Picture an arginine on a strand of the target's surface, its positive charge facing the binder and three glutamates from a single binder helix gathered around it. That cluster sits at the middle of our site, and more arginines surround it. The target is an RNA 2',3'-cyclic phosphodiesterase from Chromobacteriaceae, and the binder is a small helical protein of 76 residues.

Target sequence: MRLFFAIIPDKSTSVSLHANGNLLAKHSRGHVVAAERLHLTLAFLGEVAPERLNELLTIGKSLPRLDGAVWTIDRVGGWPNGIVWAGSSQPCLVLSELVAALQQGLAQAGFPTETRPYVPHVTLLRRARHRLPPQDISPLPFVLRRVSLMESTLTPQGPQYRELRRWP
Starting binder: MEFDAKELGMSEDFLEGIFEFLEEAAYQAGGAPPNYDPSEVPFEEFKKFVYKNLKNEKQREKVLKVYKKYLKEKAA

The central arginine is the target's Arg126, and the glutamates are the binder's Glu16, Glu20 and Glu23, all on helix 1. Along the same helix, Asp13 pairs with the target's Arg37, Glu24 with Arg2, and Phe14 covers Leu154, Thr155 and Pro156. The loop after the helix crosses Trp79, and helix 2 adds Phe49 against Leu154.

Everything here is computational: a model's view of the interface, not an assay, decides whether a design ranks better or worse, and the structures are predicted too. Each design changes two residues of the best design so far.

The first design carries the mutations S11F and E20Y, and it ranks far worse, so the start stays in place. Ser11, in the loop before helix 1, uses its side chain to hydrogen-bond the backbone of the target's Pro156. Glu20 forms a salt bridge with Arg126 and a hydrogen bond with Tyr161. With both replaced, the model no longer places either residue with confidence. Losing a negative charge beside Arg126 probably contributes.

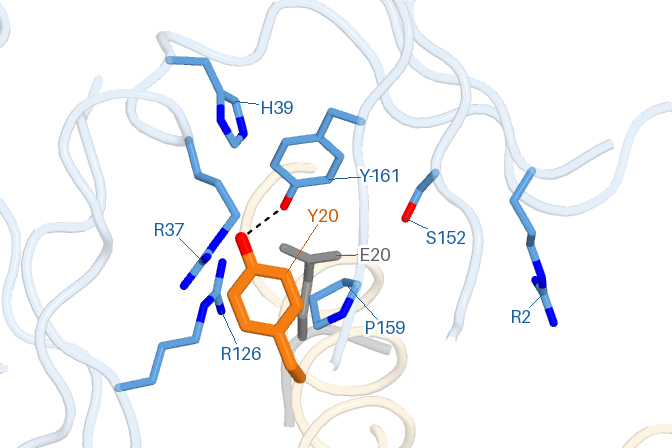
E20Y beside the target's Arg126, Ser152, Pro159 and Tyr161, with the old side chain in gray, the new one in orange and the target's residues in blue. The close-ups each come from a single predicted structure, whose polar contacts are dashed; only those that persist from model to model count as bonds in the text.

Next come D13F and F14E, neighbors at the start of helix 1. Together they are computed to be unfavorable, and the start is kept. Asp13 gives up its salt bridge with Arg37, and Phe13 rests on Gln157 instead. Glu14 keeps only Pro156 of the three residues Phe14 covered. Glu16 does pick up Arg37, but that does not rescue the ranking. The likely reason is that charge and grease have traded places, and neither suits its new surroundings.

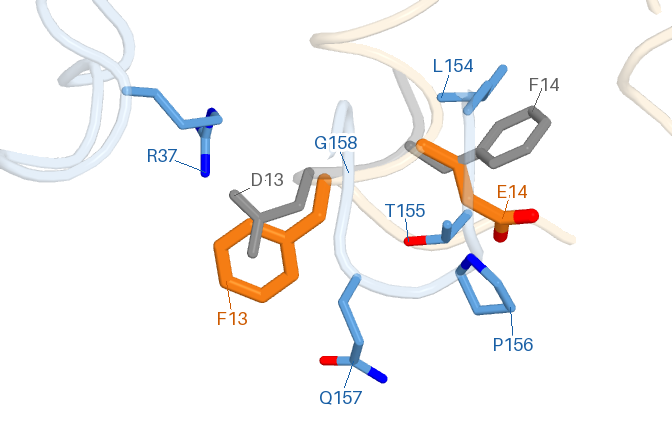
D13F and F14E near the target's Arg37, Leu154, Thr155, Pro156 and Gln157.

G17F and Y36L are the next mutations, and predicted binding is weaker; the start still leads. Gly17 sits on helix 1, close to Leu154 and Pro159. Phe17 presses on both, and on Thr153. Meanwhile Ser11 loses its hydrogen bond to Pro156, and Phe14 pulls away from Thr155 and Pro156. In the loop, Leu36 keeps the backbone hydrogen bond to Asn81 that Tyr36 had. The bulk at position 17 may be crowding its neighbors.

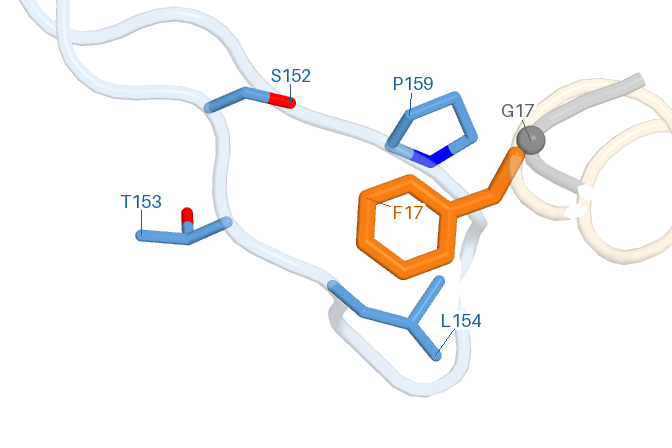
G17F against the target's Thr153, Leu154 and Pro159.

Now E20W with F21D, side by side on helix 1. This design ranks far worse and is dropped. Glu20 is the partner of Arg126 and Tyr161, while Phe21 lies over Arg2. After the change, neither new residue has a position the model trusts, so there are no new contacts to read. Tryptophan is large but uncharged, so it probably cannot stand in for the glutamate.

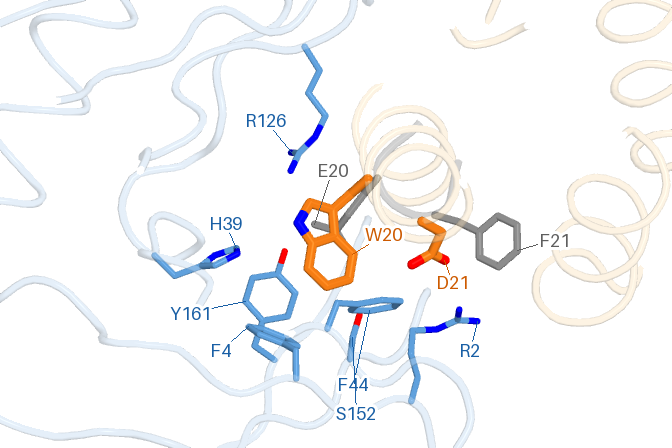
E20W and F21D near the target's Arg2, Phe44, Arg126 and Tyr161.

The following design moves to the loop, with P33V and P34S. It ranks better and becomes the best design so far. Both prolines lie against the target's Trp79, and Pro33 also reaches Val119. Val33 and Ser34 keep those contacts, and the backbone of Val33 gains a hydrogen bond to Asn81, while Tyr36 loses the one it had there. Proline's ring limits backbone hydrogen bonding, so relief from it plausibly helps. The two mutations arrive together, so neither can claim the gain.

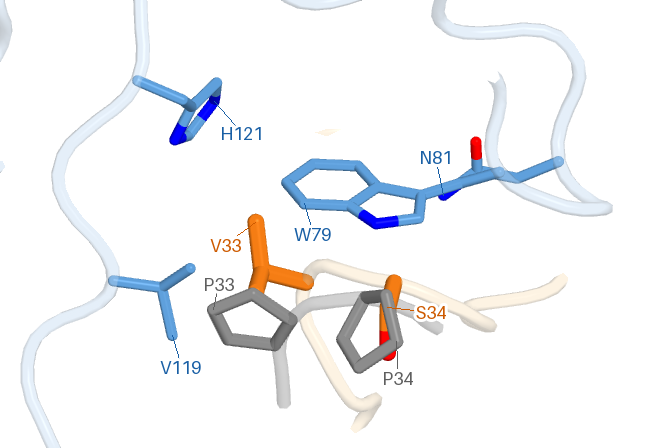
P33V and P34S over the target's Trp79, Asn81 and Val119.

On that new background, L15K and G30T are computed to be unfavorable, and the best design so far is unchanged. Leu15 lies against the target's Arg127. Lysine puts a second positive charge there, and the salt bridges from Glu12 to Arg127 and from Asp13 to Arg37 both disappear. Thr30, in the loop, gains a backbone hydrogen bond to Arg116. Swapping a greasy side chain for a positive one beside an arginine is the probable weakness.

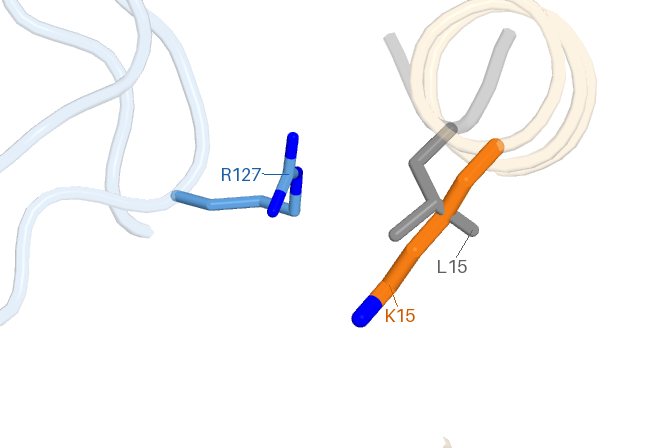
L15K beside the target's Arg127.

G17L and E20I rank worse as a pair, and the previous best carries on. Leu17 now touches Leu154. Ile20 still rests on Arg126 and reaches Pro159, but the salt bridge and the hydrogen bond to Tyr161 are gone. Ser11 and Asp13 also lose their polar partners. Isoleucine can touch an arginine but cannot answer its charge, which is a likely part of the cost.

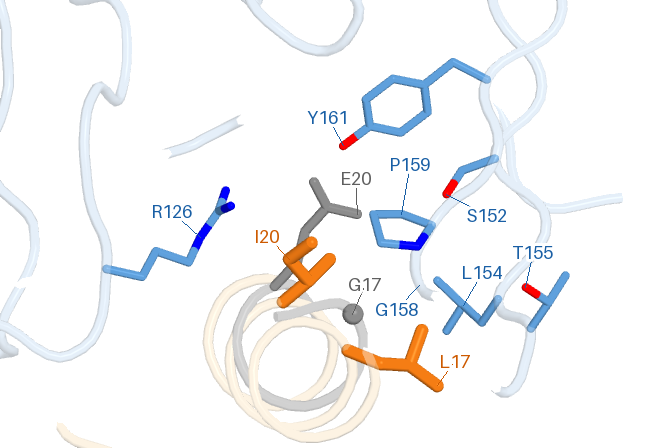
G17L and E20I near the target's Arg126, Leu154, Pro159 and Tyr161.

With Q28I and N53W, predicted binding is essentially unchanged, so the best design so far stays. Gln28, late in helix 1, has only light contact around Phe44 and Leu45, and Ile28 does little more. On helix 2, Trp53 adds Thr153 to the Leu154 contact that Asn53 already had. Elsewhere, Glu20 gains a salt bridge with Arg2 while Phe21 lifts off it. The contacts offer no clear winner either.

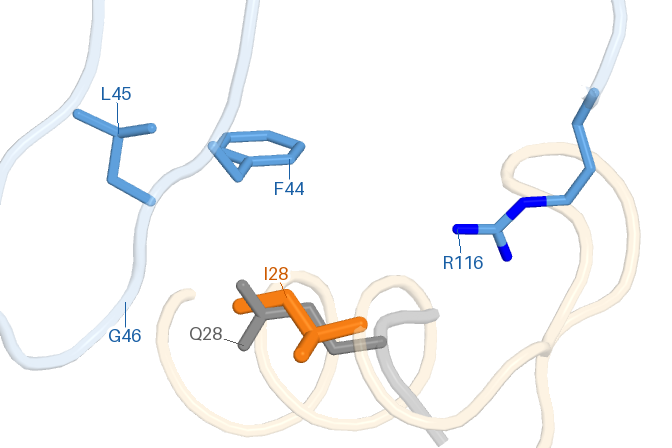
Q28I near the target's Phe44, Leu45, Gly46 and Arg116.

E23M and Y27F go in together, and the result ranks far worse; nothing is carried forward. Glu23 forms a salt bridge with Arg126 and lies against Ile83. Met23 keeps Ile83, adds Asn81 and loses the charge pairing. Tyr27 hydrogen-bonds Glu114 and rests on Arg116. Phe27 keeps only its backbone bond to Arg116. Two polar partnerships vanish at once, which probably explains much of the fall.

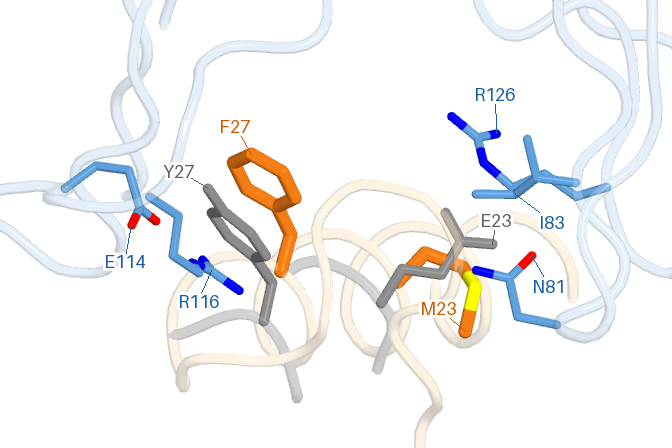
E23M and Y27F near the target's Asn81, Ile83, Glu114, Arg116 and Arg126.

L15D and Y27T also rank worse, and the best design so far holds. Asp15 actually gains a salt bridge with Arg127, yet Glu12 loses its own with the same arginine. Thr27 gives up the Glu114 bond and the contact with Arg116, keeping only the backbone link. Threonine is probably too small to replace tyrosine here. Since lysine and aspartate both rank worse at position 15, charge alone does not settle that site.

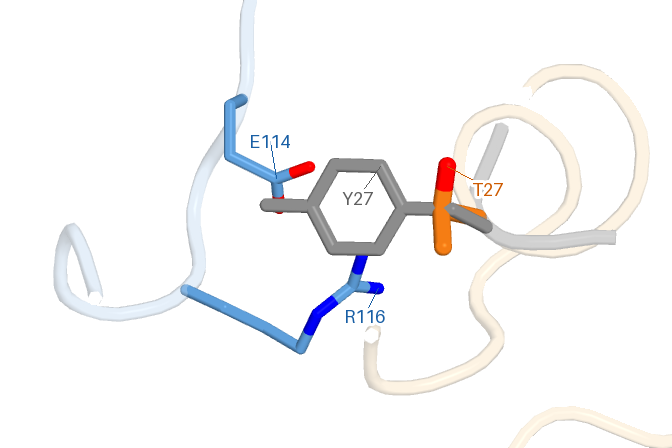
Y27T near the target's Glu114 and Arg116.

E16D and Q28L come next. The pair is computed to be favorable, and this is the new best design so far. Glu16 was paired with Arg126; the shorter Asp16 pairs with Arg127 instead and hydrogen-bonds His31. Leu28 settles against Phe44, where Gln28 had made only slight contact. Glu20 also gains a hydrogen bond to Ser152. A greasy side chain on an aromatic ring is a sensible match, but the credit belongs to the pair.

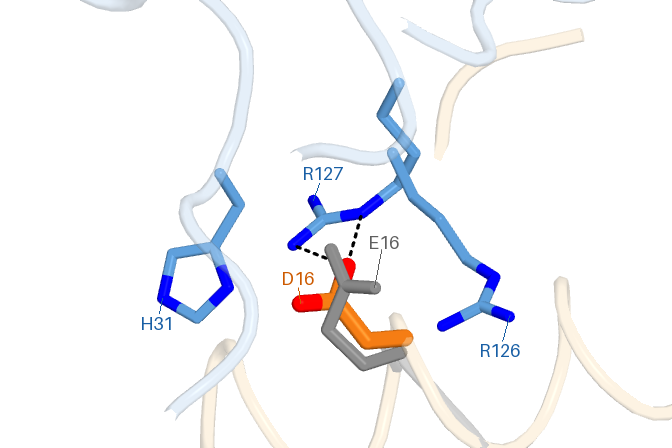
E16D near the target's His31, Arg126 and Arg127.

From here, Y36F and F49I make a design that ranks worse, and it is set aside. Phe36 still lies against Asn81, as Tyr36 did. Ile49, on helix 2, loses the contact Phe49 had with Leu154. Tyr27 also lets go of Arg116, and Glu20 of Ser152. Isoleucine's smaller side chain may simply fill less of the space.

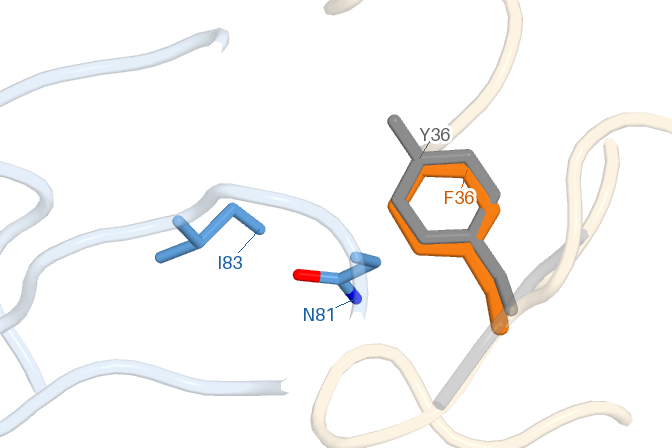
Y36F near the target's Asn81 and Ile83.

Predicted binding is weaker with E2L and E24L, so the best design so far remains. Glu2, near the start of the chain, forms a salt bridge with the target's Arg129, and Glu24 forms one with Arg2. Both are lost. Leu24 still touches Phe44, but Leu28 no longer does. Removing two negative charges from beside two arginines is the likely problem.

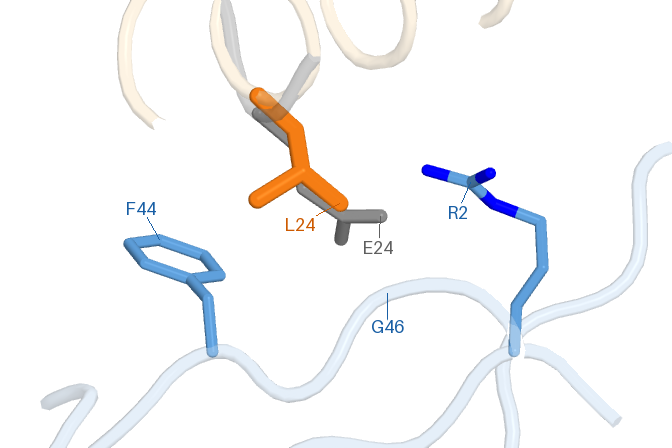
E24L near the target's Arg2, Phe44 and Gly46.

A29L and V66A sit away from the target, one late in helix 1 and the other in helix 3. The design ranks worse and goes no further. Neither position touches the target before or after. Val33 gains His121, and Glu2 loses Arg129, but these shifts do not clearly explain the result.

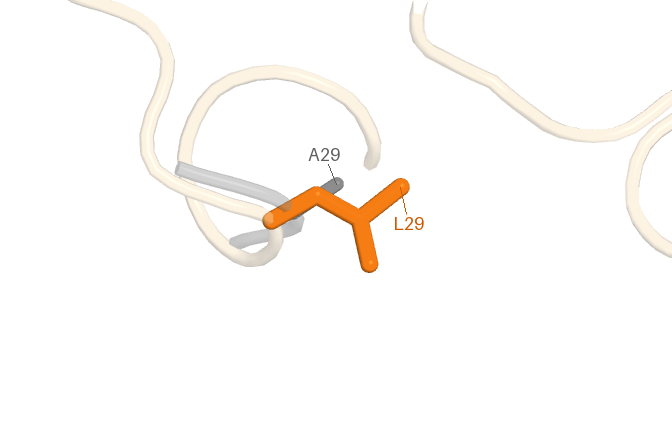
A29L, with no target residue close enough to be drawn.

E23Y and S34M are computed to be unfavorable, leaving the leader as it was. Tyr23 uses its side chain to hydrogen-bond the backbone of Asn81, and it lies against Ile83 and Arg126. It cannot form the salt bridge Glu23 had, though, and that is the probable cost. Met34 rests on Trp79 just as Ser34 did, so nothing visible is gained there.

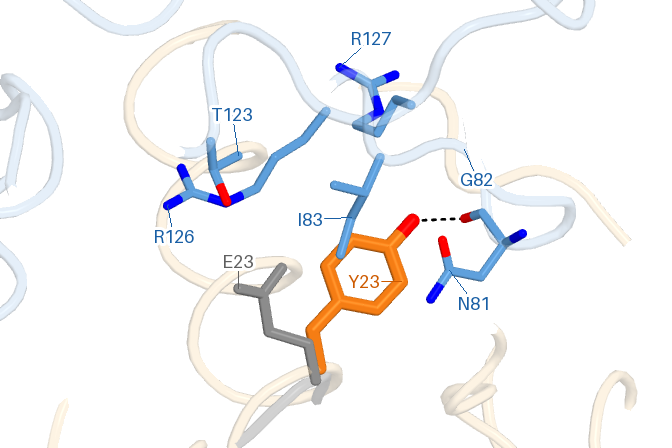
E23Y near the target's Asn81, Ile83, Thr123 and Arg126.

E2K and F21K bring in two lysines, and the design ranks far worse; the best design so far stays. Lys2 ends up near Arg129 and Lys21 near Arg2. Tyr27 loses its hydrogen bonds to Glu114 and Arg116. Positive charges placed beside positive charges most likely repel.

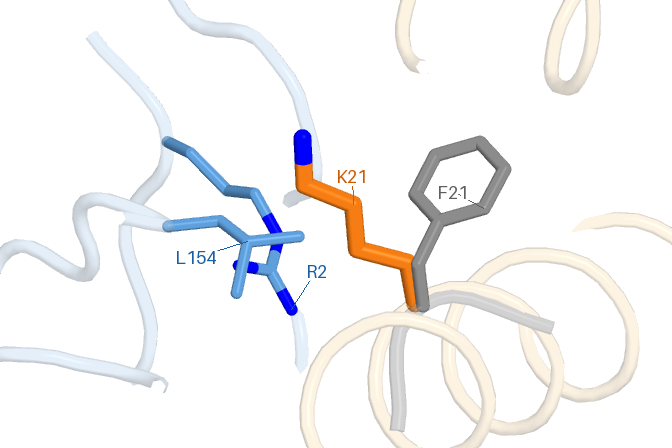
F21K near the target's Arg2 and Leu154.

E2I and L28E rank worse, and neither is kept. Ile2 drops the salt bridge with Arg129. Glu28 stays on Phe44 and its side chain hydrogen-bonds the backbone of Gly46, but Tyr27 leaves Phe44. The missing charge at position 2 probably matters more than the new bond at 28 repays.

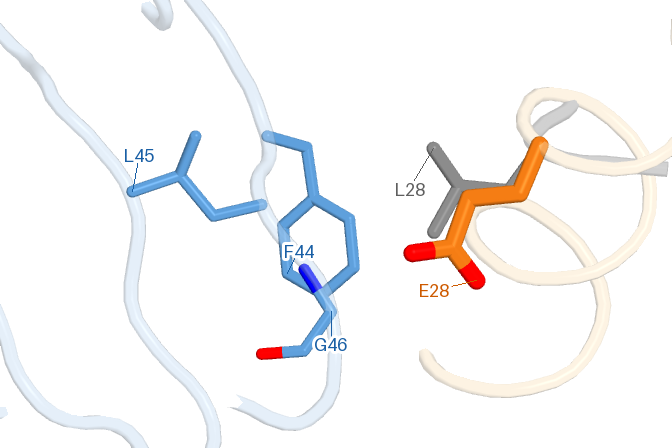
L28E near the target's Phe44, Leu45 and Gly46.

G17M and I18V make a design that ranks far worse, so the best design so far is untouched. Met17 presses on Thr153, Leu154 and Pro159, while Val18 loses the light touch Ile18 had on Leu154. Ser11 drops its bond to Pro156, and Phe14 retreats from Thr155 and Pro156, just as with G17F. Crowding is again a fair guess.

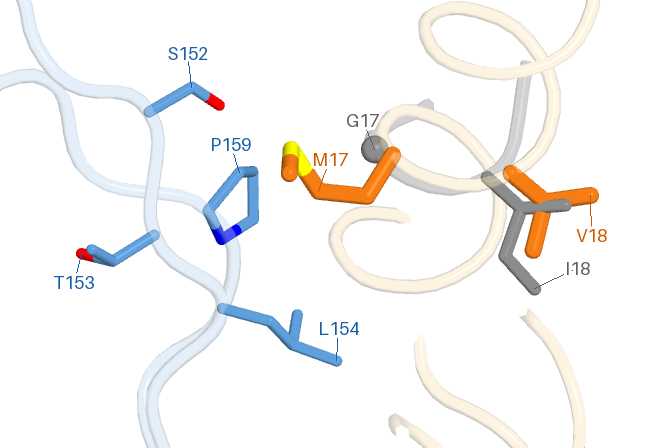
G17M and I18V near the target's Thr153, Leu154 and Pro159.

That leaves the design carrying P33V, P34S, E16D and Q28L as the overall best, and it ranks far better than the start.

Final binder: MEFDAKELGMSEDFLDGIFEFLEEAAYLAGGAVSNYDPSEVPFEEFKKFVYKNLKNEKQREKVLKVYKKYLKEKAA

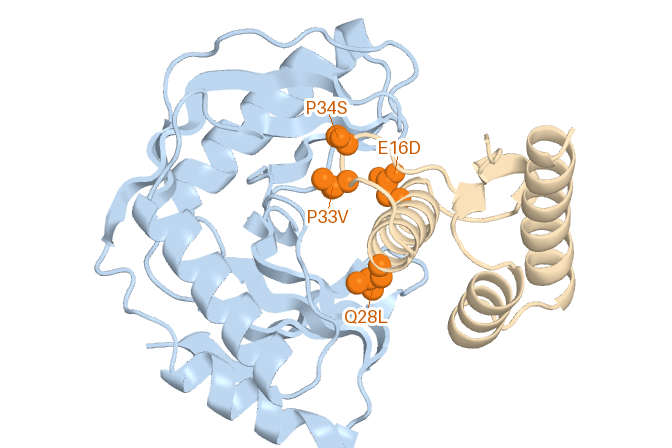
The whole final complex, with the target in pale blue, the binder in pale orange and the side chains that differ from the start as orange spheres.

So what does this target want from a binder? The predictions favor acids facing its arginines: Glu20 and Glu23 at Arg126, Glu24 at Arg2, Asp13 at Arg37, Glu2 at Arg129 and Asp16 at Arg127. Every design that removes one of the first five ranks worse, though always alongside a second mutation. Lysine near these arginines looks like something to avoid.

Between the charges, the site favors grease: Phe14 and Phe49 toward Leu154, Phe21 over Arg2, Leu15 beside Arg127 and Leu28 on Phe44. Tyr27 appears to need both its ring and its hydroxyl, since phenylalanine and threonine each come with a drop. Gly17 is best left small, as phenylalanine, leucine and methionine all appear in designs that rank worse. In the loop, valine and serine over Trp79 are preferred to the two prolines. Because mutations came in pairs, these are leanings rather than proofs, and whether any of these designs really binds is still unknown.